Mutating a nanobody against a DUF5753 domain-containing protein

The starting design is a nanobody that lies along a helix of its target, a DUF5753 domain-containing protein from Actinomycetes, and reaches onto nearby strands. All structures and binding changes here are computed predictions, unconfirmed by measurement.

Target sequence: MGVDVVLVRVERKGTSPKRRHARQVAVVLDTQDRFARLCVSSSLPMLSRADPYGTLVLTRQETNQFVSEVEAESVRSEDPELKDLLGEVLGLARCCEAQEGSELRLEGD

Starting nanobody: QVQLQESGGGLVQPGGSLRLSCAASGSIFSKYDFGWYRQPPGKQREWVATILRSGETIYADSVKGRFAISRDNAKNTVYLQMNDLKPEDTAVYYCNADDGGDESWGQGTQVTVSS

Structure prediction before any mutation:
């Protein structure tokens, strides 16, 4: 039931939106379901949208809000393993914000 | 709060190499993700590369295949190996550290690529 966080680079060939090439650049694996449980229990706008059974693609604007929410949860948490995981998630999200053509994907199941 | 000091910048010809170092002190090195950013003359600061606390590395498209970020936890140091340097790599390079709550920045080191 984990929710993996995936940084994807999207390149457009030609002028058609349908000619997109997507490649996975990096991933933070939620092997112990810690991130999924945080998302399912969260009332925060971006974290609560994660679907443990589907994929959520965040826009860059949505990724900005997601960064703020992950920062808040990292500071609030007293669990060192969750803090480490959230730090890595935050790292991917900041890379997504940093370069055009990037997407952040929250991948359930 | 972690303190960061960059070094290793300088003047190099196109096609040359440099290695930048970022020494970290004043906190637990292993709790941080680190990154390199650069500010070209007259332009905004731009991201270059990130190394997560797991050791995973991520690069901007403009430097992929030419630059390599690494970390040495025993020496509390992050490196940026820059190969096949081009004039457009000319910038002040900054080290960044992030523990999930706070960011810290170094003061920067100048890299100039000129024939």
């Amino acid at each position: 039931m984990g929710v993996d966080v995936v940084l994807v680079r999207v390149e457009r060939k030609g002028t058609s939106p349908k000619r997109r090439h997507a490649r996975q650049v990096a991933v933070v694996l939620d092997t112990q379901d810690r991130f999924a449980r945080l998302c399912v229990s969260s009332s925060l706008p971006m974290l609560s949208r994660a679907d443990p059974y589907g994929t959520l693609v965040l826009t860059r604007q949505e990724t900005n809000q997601f960064v703020s929410e992950v920062e808040a949860e990292s500071v609030r948490s007293e669990d060192p393993e969750l803090k480490d995981l959230l730090g890595e998630v935050l790292g991917l999200a900041r890379c997504c914000e940093a370069q055009e053509g990037s997407e952040l994907r929250l991948e359930g199941d | 709060q972690v303190q960061l000091q960059e070094s290793g910048g300088g003047l190099v010809q196109p096609g040359g190499s440099l290695r930048l170092s970022c020494a970290a002190s004043g906190s637990i090195f292993s709790k941080y993700d680190f990154g390199w950013y650069r500010q070209p003359p007259g332009k905004q600061r731009e991201w270059v590369a990130t190394i997560l606390r797991s050791g995973e590395t991520i690069y901007a498209d403009s430097v992929k295949g030419r630059f390599a970020i690494s970390r040495d936890n025993a020496k509390n140091t992050v490196y940026l190996q820059m190969n096949d340097l081009k004039p457009e790599d000319t910038a002040v390079y900054y080290c960044n550290a992030d523990d999930g709550g706070d960011e810290s920045w170094g003061q920067g080191t100048q890299v100039t690529v000129s024939s």

Numbering runs sequentially along each chain, not by an antibody scheme. The binder's W47, T50, L52 and I58 cover a target patch that includes A26, G91, C95 and A98. Around it, binder R53 pairs with target D84, binder D61 with target R9 and R23, and binder D98 and E103 with target R94. Each step mutates the running best, initially this design, and is compared with it.

Q: What does D33Y do in CDR1?

A: It is predicted to stabilize the complex greatly. D33 only grazes the target, near acidic E88. Tyrosine lies against target L90 and G91 and hydrogen-bonds to R94. Glycine leaves the helix surface open for a ring, and removing a negative charge may also help. D33Y enters the running best.

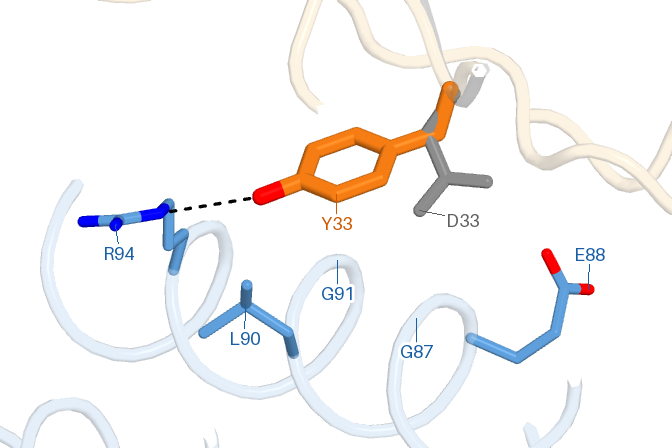
D33Y beside target E88, L90, G91 and R94, with the old side chain gray, the new one orange and target residues blue. Each close-up shows one of several predicted models, with close polar atoms joined by dashes; the text goes by what most predictions agree on, which may be fewer bonds.

Q: How does S54N+E56L fare in CDR2?

A: The pair is predicted to destabilize the complex. N54 keeps one hydrogen bond to target E88, but the backbone bonds from binder positions 53 and 54 to that residue disappear. Leucine cannot reproduce E56's hydrogen bond to the backbone of target V27. These losses may explain the decline, though neither mutation is isolated.

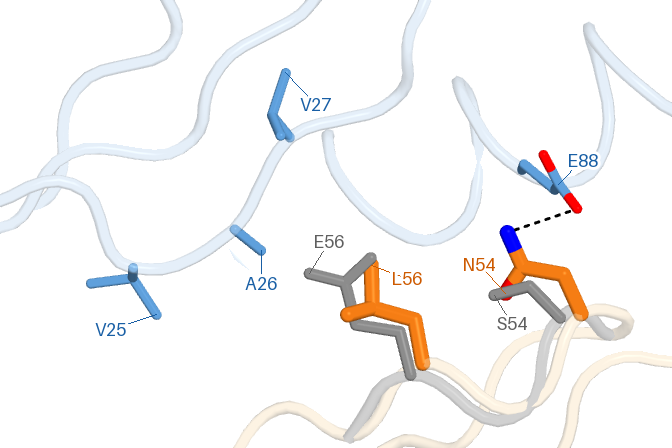
S54N+E56L with target A26, V27 and E88.

Q: What follows from L52R+E56M, also in CDR2?

A: Strong destabilization is predicted, and the nanobody has no reliable placement. In the running best, L52 rests against target E88 and G91. A long, charged arginine may fit poorly there, but the methionine could contribute too.

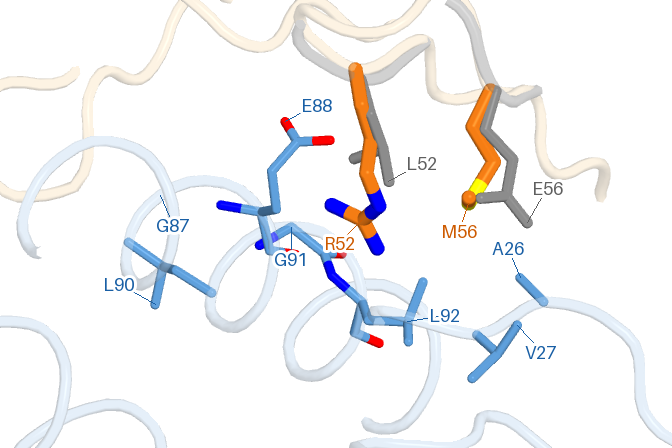
L52R+E56M laid onto the earlier pose, with target A26, V27, E88 and G91.

Q: What happens with Y33L+L52W?

A: This is predicted to destabilize the complex severely, leaving the binding geometry uncertain. Leucine lacks the hydroxyl that Y33 offers target R94, and tryptophan may crowd the helix around G91. Both explanations are inferences.

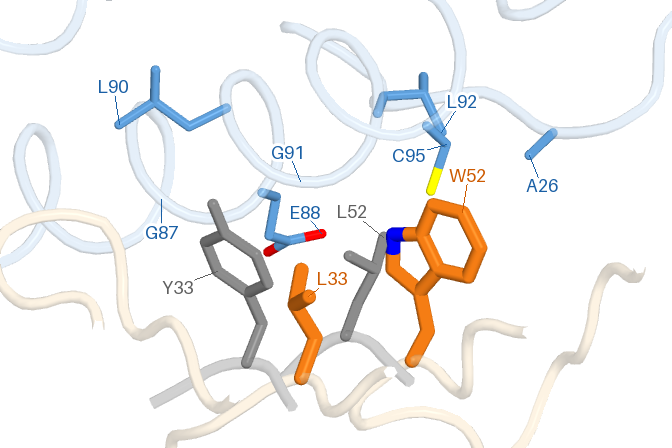
Y33L+L52W with target E88, L90, G91 and L92.

Q: What is the effect of G100P in CDR3?

A: Predicted stability is essentially unchanged. Glycine hardly reaches the target, while proline nestles against its S74, G87 and L90. The added contact brings no clear gain, so the running best keeps glycine.

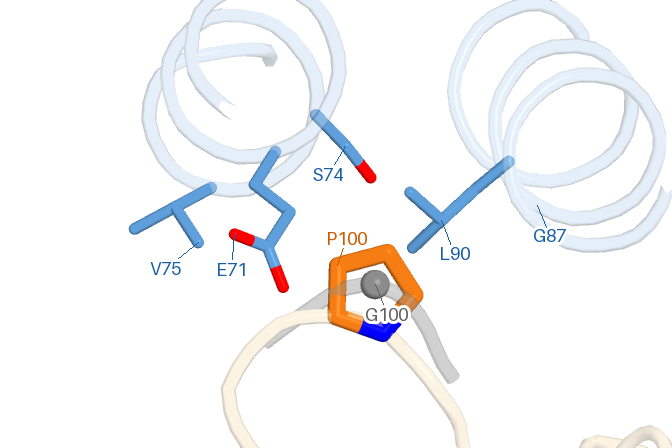
G100P with target S74, G87 and L90.

Q: How does Y33I compare?

A: It is predicted to destabilize the complex greatly. Isoleucine touches target G87 but gives up tyrosine's contacts with L90 and G91 and its hydrogen bond to R94. Binder E56 also loses its bond to target V27. Hydrophobicity alone seems insufficient at position 33.

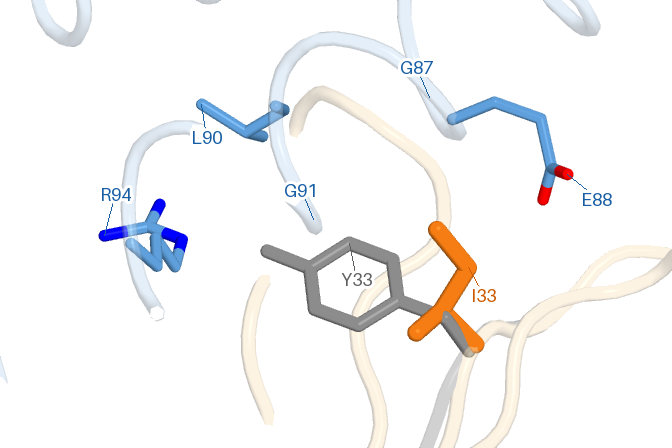
Y33I with target G87, L90, G91 and R94.

Q: What about Y59L, at the end of CDR2?

A: The complex is predicted to be about as stable as before. This position hydrogen-bonds to target R9 through its backbone, which leucine does equally, probably explaining the tolerance. Y59 stays.

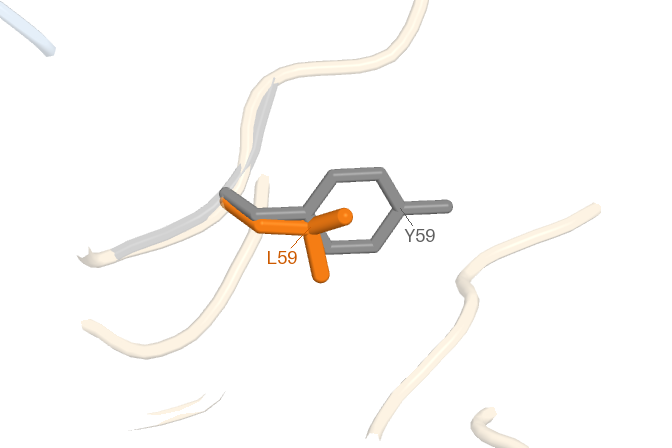
Y59L, with no target residue close enough to be drawn.

Q: Where does Y33H+L52T lead?

A: The prediction is marked destabilization, with no trustworthy docked arrangement. Both side chains shrink, so they may no longer cover the target helix around G91 as tyrosine and leucine do. Their separate effects are unknown.

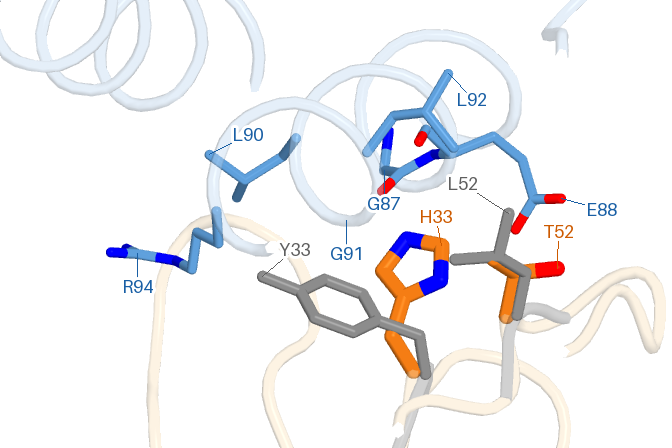
Y33H+L52T laid onto the earlier pose, with target L90, G91 and R94.

Q: What does D98E+G100L do in CDR3?

A: Together they are predicted to destabilize the complex. E98 retains both the salt bridge to target R94 and the proximity to like-charged E71. L100 reaches target S74, K83 and G87, but binder Y33 loses contact with target L90. The larger side chains may nudge the tyrosine out of place.

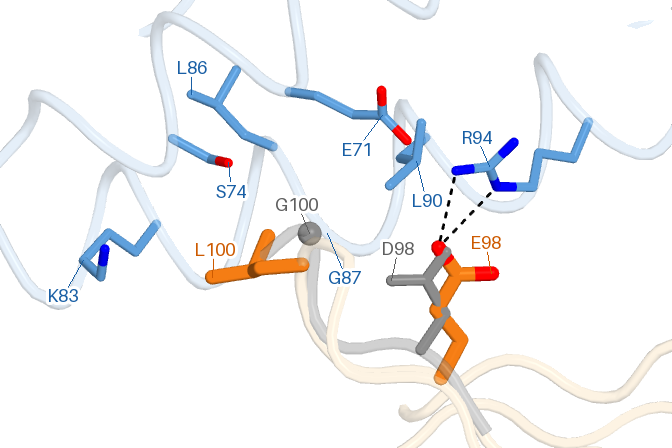
D98E+G100L with target E71, S74, K83, G87 and R94.

Q: What comes of the charge reversal E56K?

A: Little change in stability is predicted. Lysine only brushes target A26 and V27, losing glutamate's contact with the first and backbone hydrogen bond to the second. Those interactions appear dispensable, which casts suspicion on S54N in the earlier pair without proving it responsible. The running best retains E56.

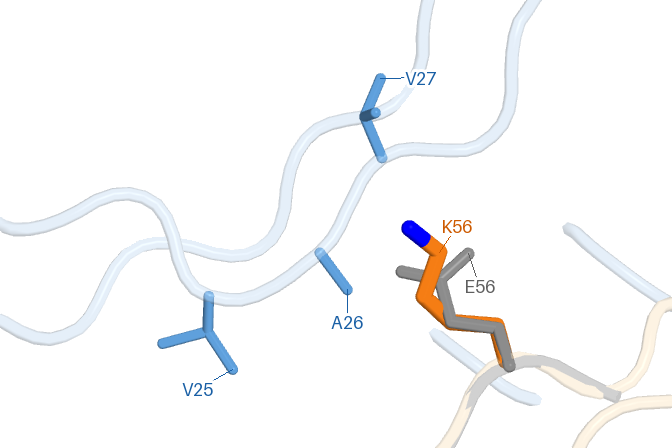
E56K with target V25, A26 and V27.

Q: How does Y33M+R53L turn out?

A: It is predicted to destabilize the complex sharply, and no dependable pose emerges. These nonpolar side chains can supply neither Y33's hydrogen bond to target R94 nor R53's salt bridge to target D84. Either loss could matter.

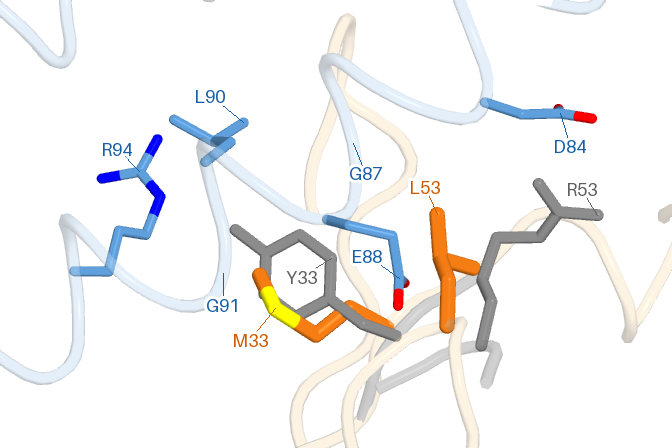
Y33M+R53L laid onto the earlier pose, with target D84, E88 and R94.

Q: What results from Y33N+S54K?

A: The pair is predicted to stabilize the complex. N33 trades tyrosine's contacts for a hydrogen bond to the backbone of target G87. K54 keeps a backbone bond to target E88, leans against it and adds a salt bridge to D84. A second positive charge plausibly suits this acidic patch, and position 33 can apparently do without a ring. Neither mutation earns the credit alone, and both join the running best.

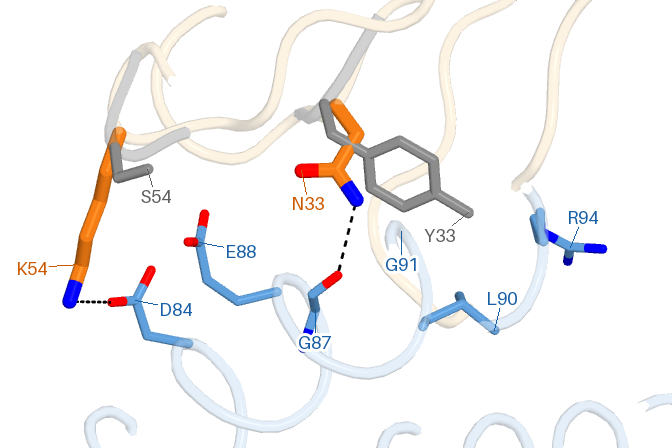
Y33N+S54K with target D84, G87, E88 and R94.

Q: What does T57P+G100P, spanning CDR2 and CDR3, do?

A: Stabilization is predicted. P100 fits against target E71, S74, G87 and L90, while position 57 makes no lasting target contact before or after. Binder L52 shifts from target E88 to L92, and binder K54 loses its backbone bond to E88. Prolines may steady the loops, but G100P was neutral on an earlier background, so the contacts do not settle the cause. Both are carried forward.

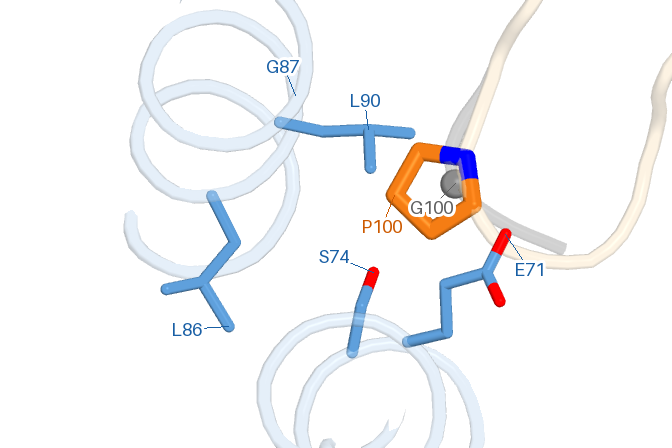
G100P with target E71, S74, G87 and L90.

Q: What happens with P100R?

A: A large destabilization of the complex is predicted. Arginine gives up proline's contacts with target E71 and L90 and approaches positively charged K83. Binder K54 also loses its salt bridge to target D84. Repulsion and extra length are likely causes.

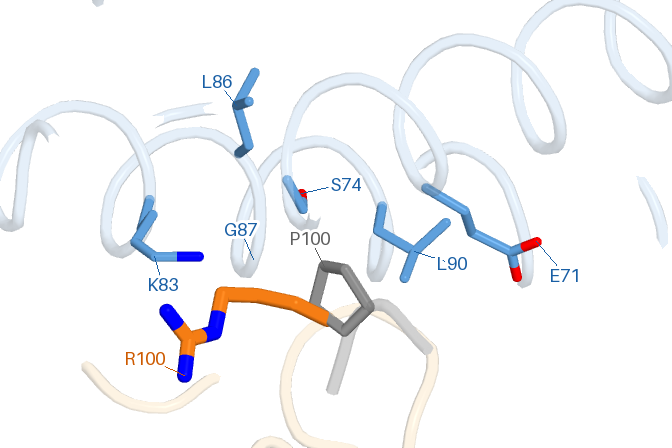
P100R with target E71, S74, K83 and L90.

Q: How does D98T+G101R fare in CDR3?

A: It is predicted to destabilize the complex. Threonine removes the like-charge encounter with target E71, but also the salt bridge to R94. R101 contacts target V75, which glycine only skims, while binder K54 loses its bridge to target D84. The lost charge pairs may outweigh the gains, though the mutations are not separated.

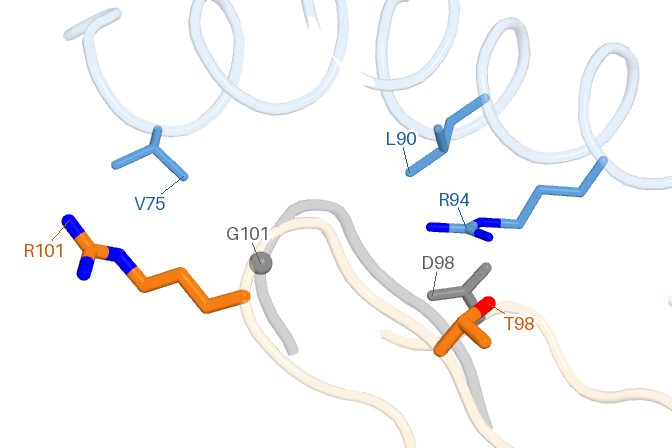
D98T+G101R with target V75, L90 and R94.

Q: What does K54R+E56Y change in CDR2?

A: Predicted stability holds roughly steady. R54 bridges to target E88 in place of D84 and hydrogen-bonds to the V27 backbone. Y56, where glutamate now makes only glancing contact, meets target A26 and bonds to the V25 backbone. These additions yield no clear benefit, and the running best stands.

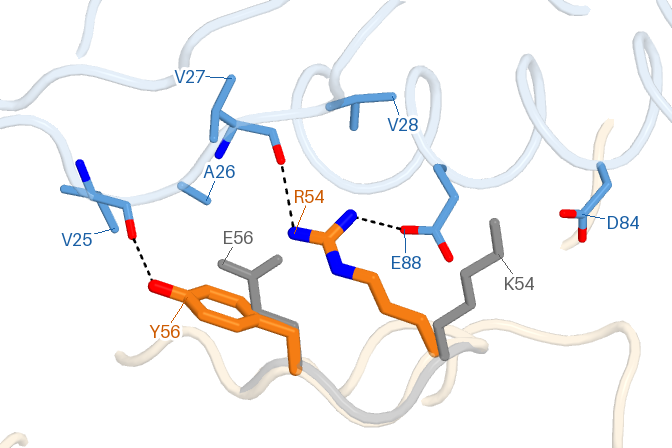
K54R+E56Y with target V25, A26, V27, D84 and E88.

The overall best is D33N+S54K+T57P+G100P, predicted to form a much more stable complex than the start, with a confidently modelled interface.

Final nanobody: QVQLQESGGGLVQPGGSLRLSCAASGSIFSKYNFGWYRQPPGKQREWVATILRKGEPIYADSVKGRFAISRDNAKNTVYLQMNDLKPEDTAVYYCNADDPGDESWGQGTQVTVSS

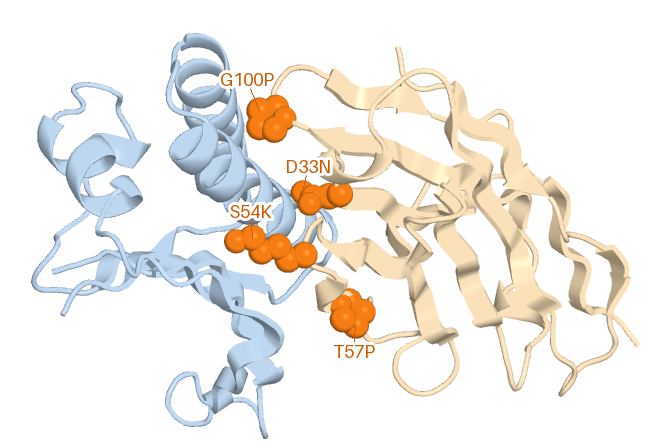
The final complex, with the target pale blue, the binder pale orange and side chains that differ from the start as orange spheres.

The predictions favor a hydrophobic center with polar partners around it. Binder W47, T50, L52 and I58 cover the target patch around G91 and C95, and binder D61 pairs with target R9 and R23. Of these, only L52 was varied, always in poorly scoring pairs, so leucine is the cautious choice.

Binder position 33 does best with an uncharged hydrogen-bonding residue: tyrosine, or asparagine alongside K54. Positive side chains at 53 and 54 suit target D84 and E88, and an acid at 98 complements target R94. Compact proline fits position 100, with a predicted gain when paired with P57. Positions 56 and 59 appear more tolerant. The predictions argue against purely nonpolar side chains at 33, arginine at 100 near target K83, and giving up the salt bridges to target D84 and R94 without replacement.